The target was the bacterial plasmid maintenance system killer protein.

Target sequence: MIKSYADKRTEKFATDGKHKSIPSHIIKRALMRLVQIDSATCLNDLCLPSSNHLEGLFGDRKGQSGIRINQQYRVFFIFIGGNAYDVEIVNYY

Starting nanobody, numbered sequentially along the chain: QLQLVESGGGLVQAGGSMRLSCAASRNIEDDLVGWHRQAPGKQRELVAKIIEPAIAYADSVKGRFTISRDNTKNTVYLQMNSLKVEDTAVYYCAALEVARVQTYWGQGTQVTVSS

Co-folded model of the target and the binder:
């Protein structure tokens, strides 16, 4: 279950389905990824669909996980005890 | 522009089951559709949401409630089992129309669970 967002931009998008910094062409898939994270009971649930490209992150984001929206956008989060924290939509070109 | 009509609410005894329907005025298969509820004196809360194929539930209803859809009827359902007095609320259907980035609400249907 999603328990927190890393910023108000992502939180507003999750609530309203829009934010000026989130391109309209990714809205449906971004919402779908957020619902998948919200429903996940363990990190392995997010391995499917394989288009998620679930990965562990490194460097400044060590301890975070990521799933793919498209080639440019990702959702990053911390997954602990069946919950997701600091959920963030990131432009990752 | 999108109209949502809830039906199926009423009075039910604790432990019972009930199915709510949300009929849309057009195809909603690409939209984020959800059920929300508001008990007297409480804030409205999400119960369940679906954006095909992803589904999520509030912790308080997991294992008891099931959201589903029939795209041939433009209808989203909420099957509610093992009902508790705490489930008493007005239940609202909501749809975020992705193409227009606009949320539409139904008028609500009352669910009353008696002990």
């Amino acid at each position: 279950m999603i328990k927190s967002y890393a910023d108000k931009r992502t939180e507003k998008f999750a609530t309203d389905g829009k934010h000026k910094s989130i391109p309209s062409h990714i809205i449906k898939r971004a919402l779908m990824r957020l619902v998948q994270i919200d429903s996940a009971t363990c990190l392995n649930d997010l391995c499917l669909p394989s288009s998620n490209h679930l990965e562990g992150l490194f460097g400044d984001r060590k301890g975070q996980s990521g799933i793919r929206i498209n080639q440019q956008y990702r959702v990053f989060f911390i997954f602990i005890g069946g919950n997701a924290y600091d959920v963030e939509i990131v432009n990752y070109y | 522009q999108l109209q949502l009509v809830e039906s199926g609410g009423g009075l039910v005894q604790a432990g019972g089951s009930m199915r709510l329907s949300c009929a849309a005025s057009r195809n909603i298969e690409d939209d984020l559709v959800g059920w929300h509820r508001q008990a007297p004196g409480k804030q409205r809360e999400l119960v369940a949401k679906i954006i095909e194929p992803a589904i999520a539930y509030a912790d308080s209803v997991k294992g008891r409630f099931t959201i589903s859809r029939d795209n041939t009827k433009n209808t989203v359902y909420l099957q509610m089992n093992s009902l508790k007095v705490e489930d008493t609320a007005v239940y609202y259907c909501a749809a975020l129309e992705v193409a227009r980035v606009q949320t539409y609400w139904g008028q609500g249907t009352q669910v009353t669970v008696s002990s």

All structures and binding outcomes described here were computed, and none was measured.

## Step 1: I55Q and A56M

The first mutations, I55Q and A56M in the nanobody's CDR2 loop, were predicted to weaken binding greatly. Ile55 had grazed target Val35 and Ser39, while Ala56 had rested against target Asp38 and Ser39. The variant had no reliable pose. Methionine may have been too bulky, but the paired change left that open.

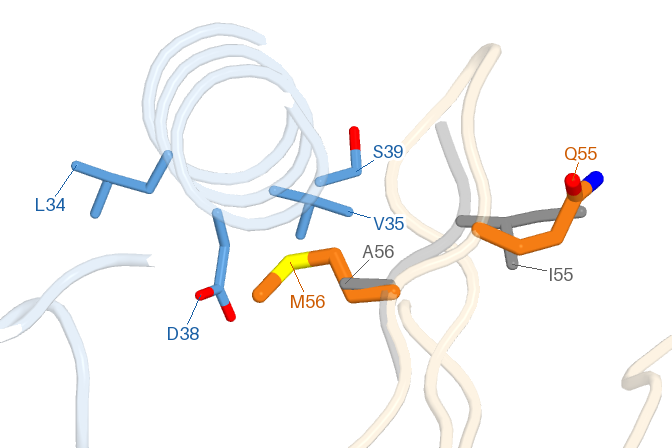
I55Q and A56M on the parent pose near Val35, Asp38 and Ser39, with old side chains gray, new ones orange and target residues blue. Only one of the repeated predictions is pictured each time, with dashes for its possible hydrogen bonds; the text goes by what most predictions agree on, which may be fewer bonds.

## Step 2: L32H and L96W

Combining L32H in CDR1 with L96W in CDR3 was strongly disfavored by the calculation. Leu32 had leaned on target Leu31, and Leu96 had brushed target Asp16, Gly17 and Leu31. No dependable complex emerged, perhaps because of histidine's polarity or tryptophan's size.

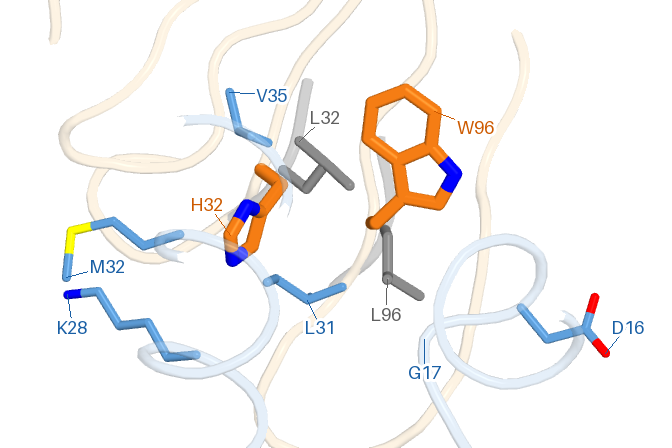
L32H and L96W overlaid on the parent pose, with target Asp16, Gly17 and Leu31.

## Step 3: E52R

On its own, E52R in CDR2 badly underperformed in silico. Glu52 had only skimmed target Met32, yet the variant could not be placed confidently. One possible reason was repulsion between the new arginine and nearby target Lys28.

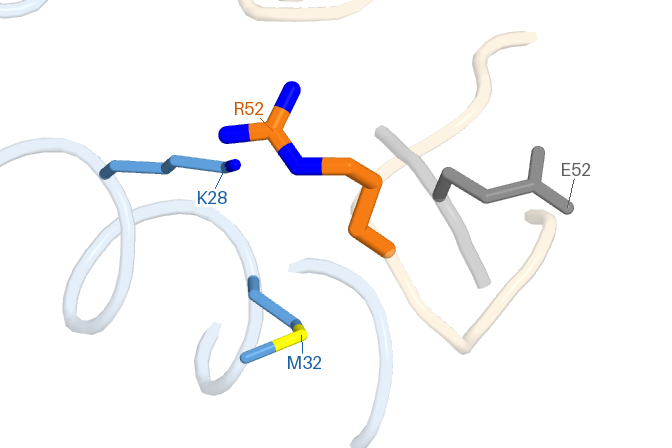
E52R on the parent pose, beside target Lys28 and Met32.

## Step 4: D30Q

The predicted effect of D30Q in CDR1 was neutral, so the parent sequence stayed. Asp30 had formed a salt bridge with target Lys28. Glutamine still lay against that lysine and hydrogen-bonded to it, which apparently compensated.

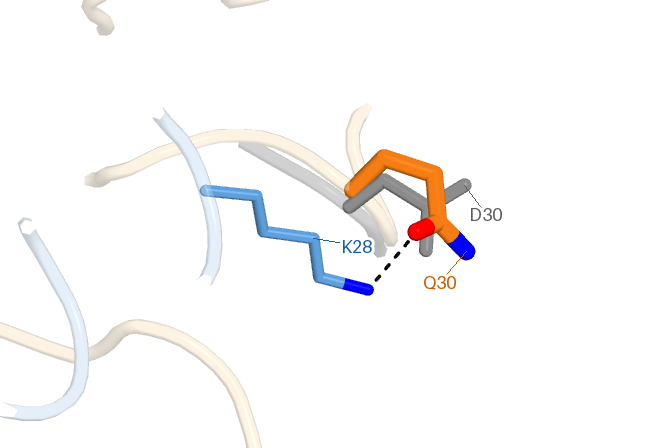
D30Q next to target Lys28.

## Step 5: D30T and E52D

The variant with D30T and E52D was inferior by the score. Thr30 lost the salt bridge and hardly reached target Lys28, while Asp52 kept glutamate's faint contact with target Met32. Unlike glutamine, threonine seemed to offer the lysine little in return, though its effect was not isolated.

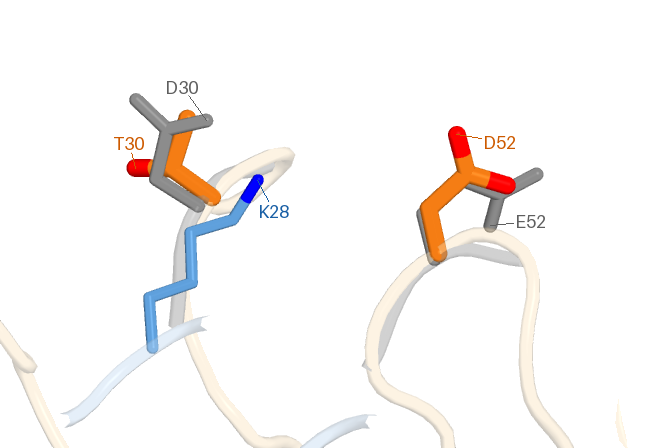
D30T and E52D around target Lys28.

## Step 6: K49V and V98D

Together, K49V in CDR2 and V98D in CDR3 had a strongly negative predicted effect. Lys49 had lain against target Val35 and formed a salt bridge with target Asp38, and Val98 had contacted target Ile27 and Lys28. No trustworthy pose remained. Valine could not pair with an acid, and aspartate probably suited the nonpolar contact poorly.

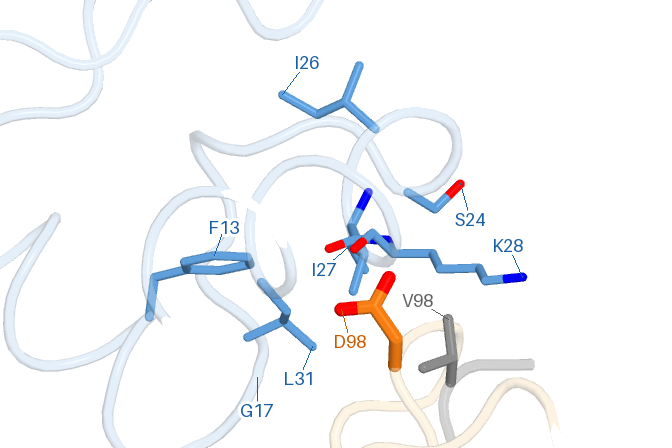
V98D on the parent pose, among target Ile27, Lys28 and Leu31.

## Step 7: V98I and V101I

Two CDR3 mutations, V98I and V101I, left predicted binding about unchanged and were not kept. Ile98 held on to target Ile27 but lost Lys28, whereas Ile101 kept target Lys18 and added Ile27. The larger side chains seemingly just redistributed the packing.

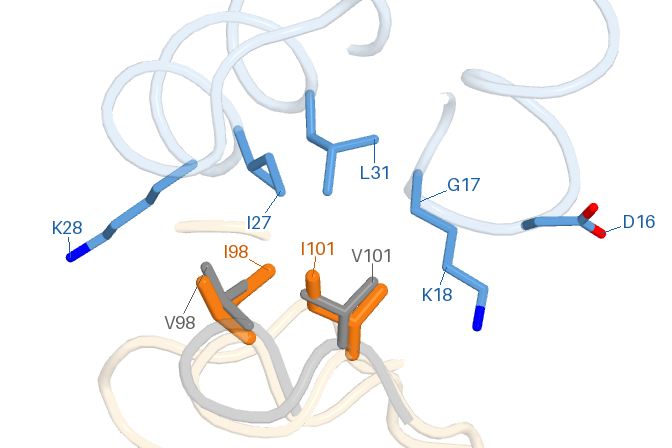
V98I and V101I with target Lys18, Ile27 and Lys28.

## Step 8: A54V and V98I

The calculation heavily disfavored A54V paired with V98I. Ala54 in CDR2 had sat against target Val35, and the variant found no convincing pose. Because Ile98 had been tolerated in the previous pairing, crowding by the branched Val54 was the likelier cause.

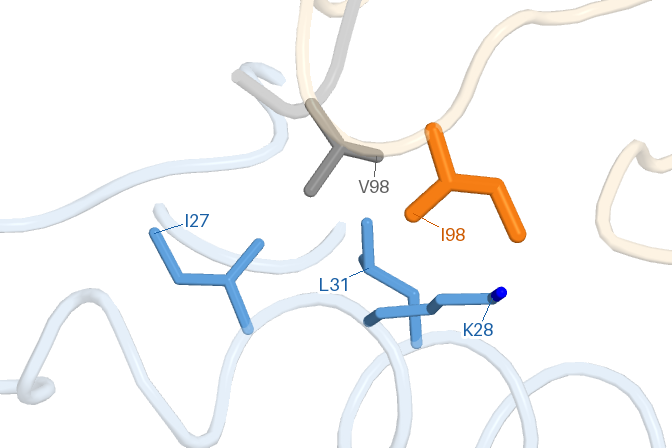
V98I beside target Ile27, Lys28 and Leu31.

## Step 9: I51Y

The single CDR2 mutation I51Y was predicted to weaken binding sharply. Ile51 had nestled among Lys28, Leu31, Met32 and Val35 on a target helix. With tyrosine the placement became uncertain, suggesting that this largely nonpolar patch could not accommodate the ring.

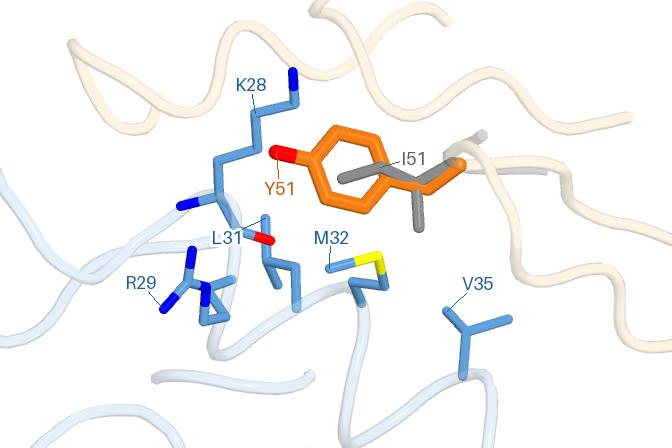
I51Y on the parent pose, facing target Lys28, Leu31, Met32 and Val35.

## Step 10: I51R and A54G

I51R with A54G was far inferior by the score. Both original side chains had touched target Val35, and without them no reliable complex was found. Arginine presumably brought charge into a hydrophobic contact, while glycine removed a packing methyl group and may have loosened the loop.

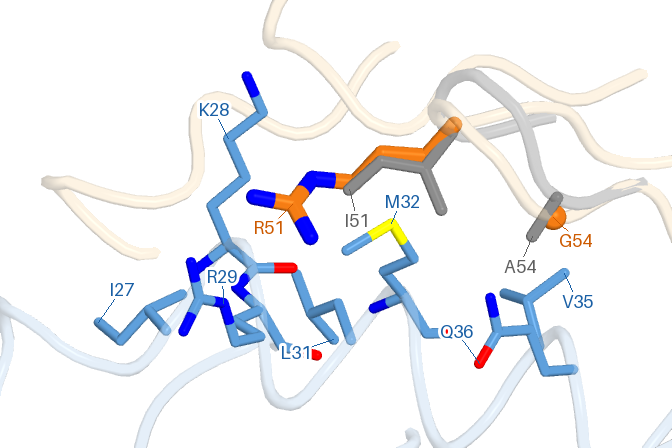
I51R and A54G overlaid on the parent pose, near target Leu31, Met32 and Val35.

## Step 11: A56T and L96N

For A56T and L96N, the predicted effect was large and negative. Ala56 had fitted against target Asp38 and Ser39, and Leu96 had lightly met target Asp16, Gly17 and Leu31. Without a credible new pose, threonine's added bulk and the loss of leucine's nonpolar surface both remained possible causes.

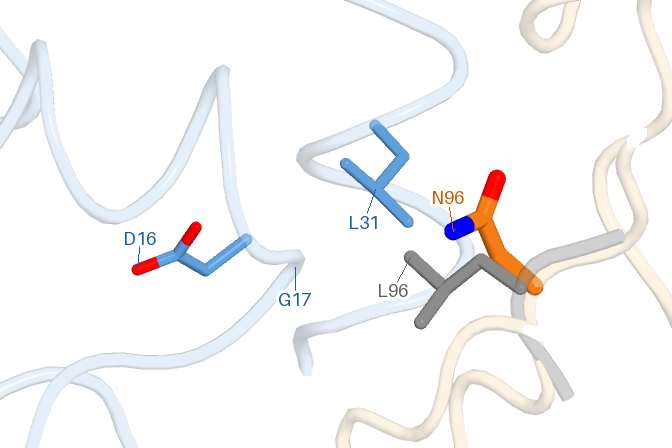
L96N on the parent pose, with target Asp16, Gly17 and Leu31.

## Step 12: P53E and I55V

The CDR2 pair P53E and I55V performed on par with the parent sequence in silico and was dropped. Glu53 gave up most of proline's contact with target Met32, and Val55 stayed marginal. Binder Glu52, however, now lay against target Met32 and Lys28 and formed a salt bridge with the lysine, possibly balancing the loss.

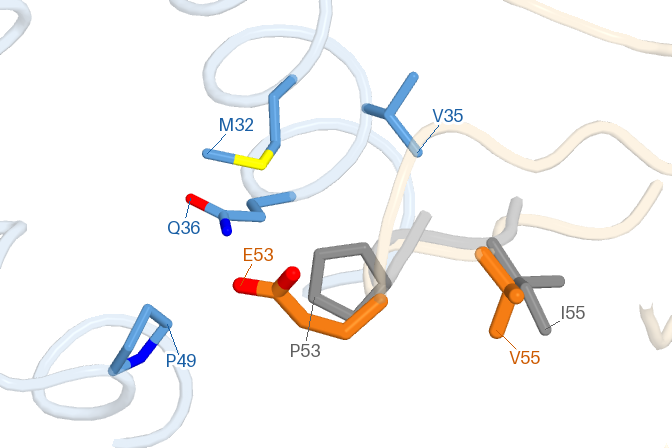
P53E and I55V near target Met32, Val35 and Pro49.

## Step 13: V101T

V101T in CDR3 was predicted to strengthen binding and entered the parent sequence. Threonine rested on target Lys18 just as valine had, so that contact did not explain the gain. A hydroxyl on a similarly sized side chain may have better suited this polar target loop.

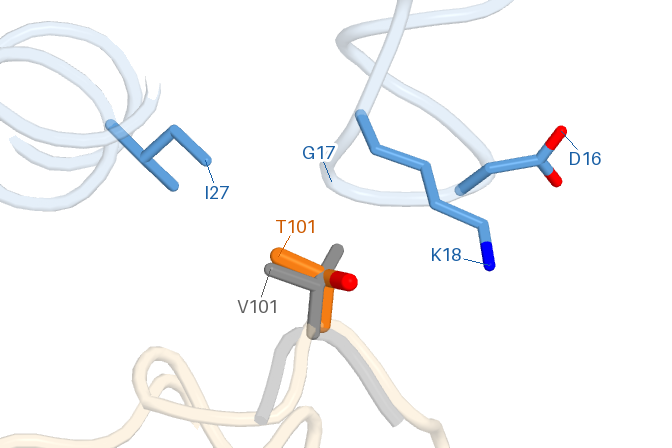
V101T beside target Asp16, Gly17 and Lys18.

## Step 14: P53G and T101V

P53G with T101V underperformed the new parent sequence in silico. Gly53 lost target Met32, although binder Glu52 again gained that contact and the salt bridge to target Lys28. Val101 touched target Gly17 and Lys18, while binder Leu96 lost its hold on that glycine. Undoing the previous step probably explained part of the decline.

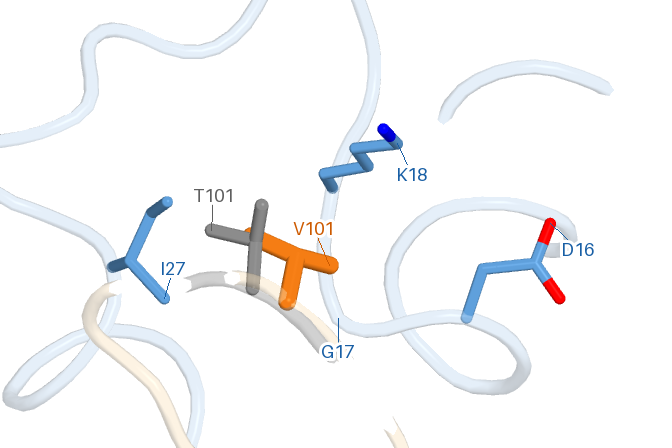
T101V with target Gly17 and Lys18.

## Step 15: P53E and Q102E

The calculation favored P53E combined with Q102E, and both were carried forward. Glu53 only grazed target Met32, but binder Glu52 again picked up that methionine and the salt bridge to target Lys28. Binder Ala56 lost contact with target Asp38. Position 102 in CDR3 made no lasting contact before or after. Extra negative charge might have complemented the target's lysines, but neither mutation could be credited alone.

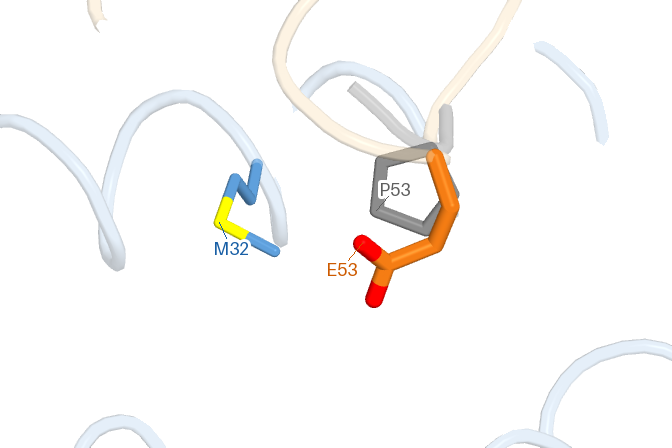
P53E next to target Met32.

## Step 16: I28V and E53Y

With I28V and E53Y, the design was superior by the score and became the parent sequence. Where glutamate had scarcely reached target Met32, Tyr53 lay against both Met32 and Pro49, good partners for an aromatic ring. Binder position 28 in CDR1 had no stable contact either way, so tyrosine was the more plausible, though unproven, contributor.

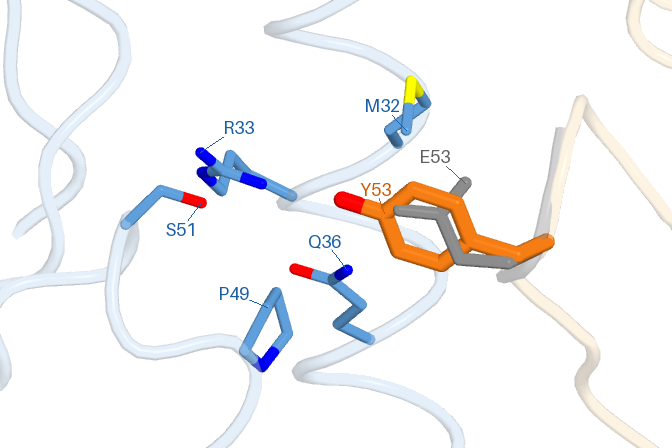
E53Y among target Met32, Gln36 and Pro49.

## Step 17: A56E and T101Q

A56E and T101Q were together predicted to weaken binding substantially. Gln101 kept its contact with target Lys18, added a backbone hydrogen bond to it and reached target Ile27. Glu56, however, put a negative charge beside target Asp38, which lost its salt bridge to binder Lys49. Framework Asp59 also left target Met1. Repulsion between the acids likely outweighed the new contacts.

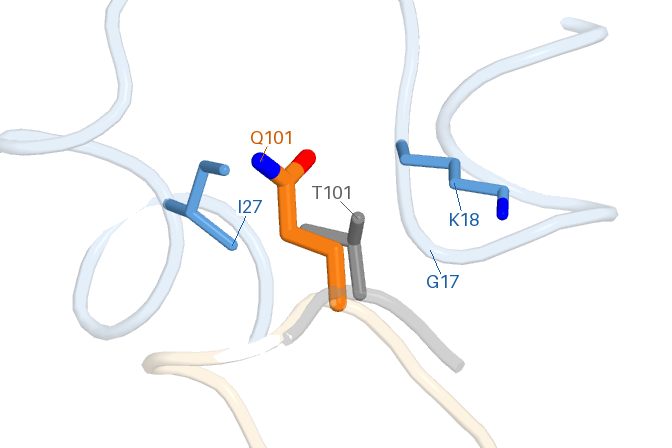
T101Q near target Gly17, Lys18 and Ile27.

## Step 18: I51V and L96I

The predicted effect of I51V with L96I was negative. Val51 retained target Met32 and Val35 but lost Lys28 and Leu31, and binder Glu52 stopped packing against that lysine. Ile96 touched target Asp16 as well as Gly17, apparently too little to offset the thinner coverage of the helix.

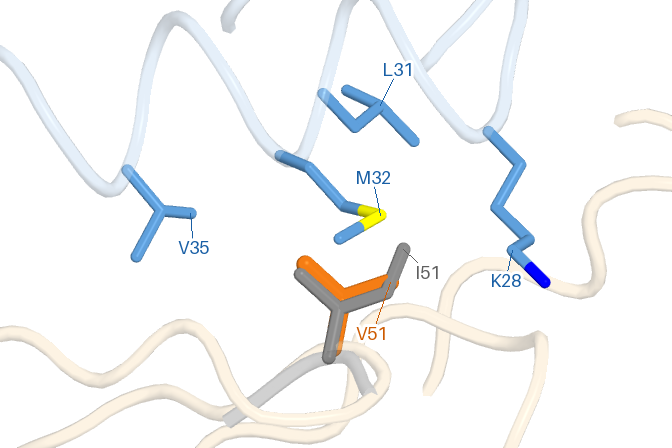
I51V facing target Lys28, Leu31, Met32 and Val35.

## Step 19: I51L

I51L alone was disfavored by the calculation. Leucine kept target Lys28, Leu31 and Met32 but missed Val35, and binder Ala54 lost target Met32. Since leucine and isoleucine are the same size, the position of the branch seemed to matter.

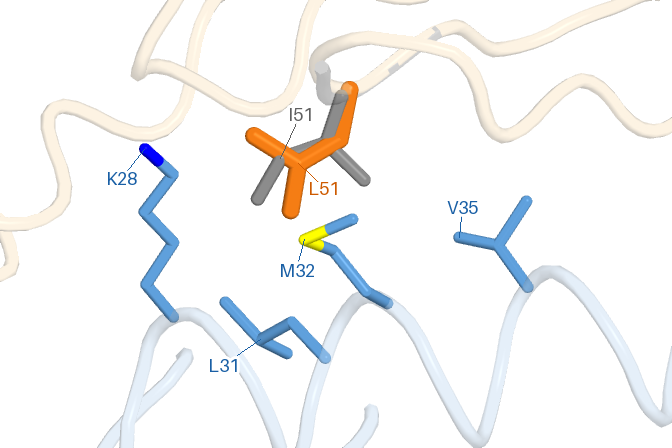
I51L with target Lys28, Leu31, Met32 and Val35.

## What the predictions favored

The best design came from step 16. It carried I28V, P53Y, V101T and Q102E relative to the start, far outperformed that sequence in silico, and had a confidently modelled interface.

Final sequence: QLQLVESGGGLVQAGGSMRLSCAASRNVEDDLVGWHRQAPGKQRELVAKIIEYAIAYADSVKGRFTISRDNTKNTVYLQMNSLKVEDTAVYYCAALEVARTETYWGQGTQVTVSS

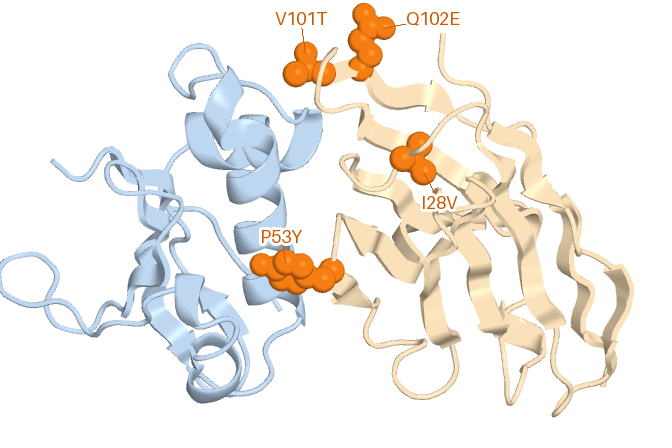
The final complex, with the target pale blue, the binder pale orange and side chains that differ from the start as orange spheres.

The predictions favored a binder whose CDR2 fitted closely against target Lys28, Leu31, Met32 and Val35. Binder Ile51 was central, preferred over both leucine and tyrosine. Around it, the best design had small alanines at 54 and 56 and an aromatic Tyr53 reaching target Pro49.

Salt bridges flanked this patch, from binder Asp30 and Glu52 to target Lys28 and from binder Lys49 to target Asp38, although a hydrogen-bonding glutamine also served at 30. In CDR3, the calculations supported an aliphatic residue at 98 against target Ile27 and threonine at 101 against target Lys18.

They argued against reshaping binder position 51 or placing arginine at 52. Less certainly, because those mutations came in pairs, they also discouraged enlarging either alanine, putting an acid beside target Asp38 and introducing charge at binder position 98.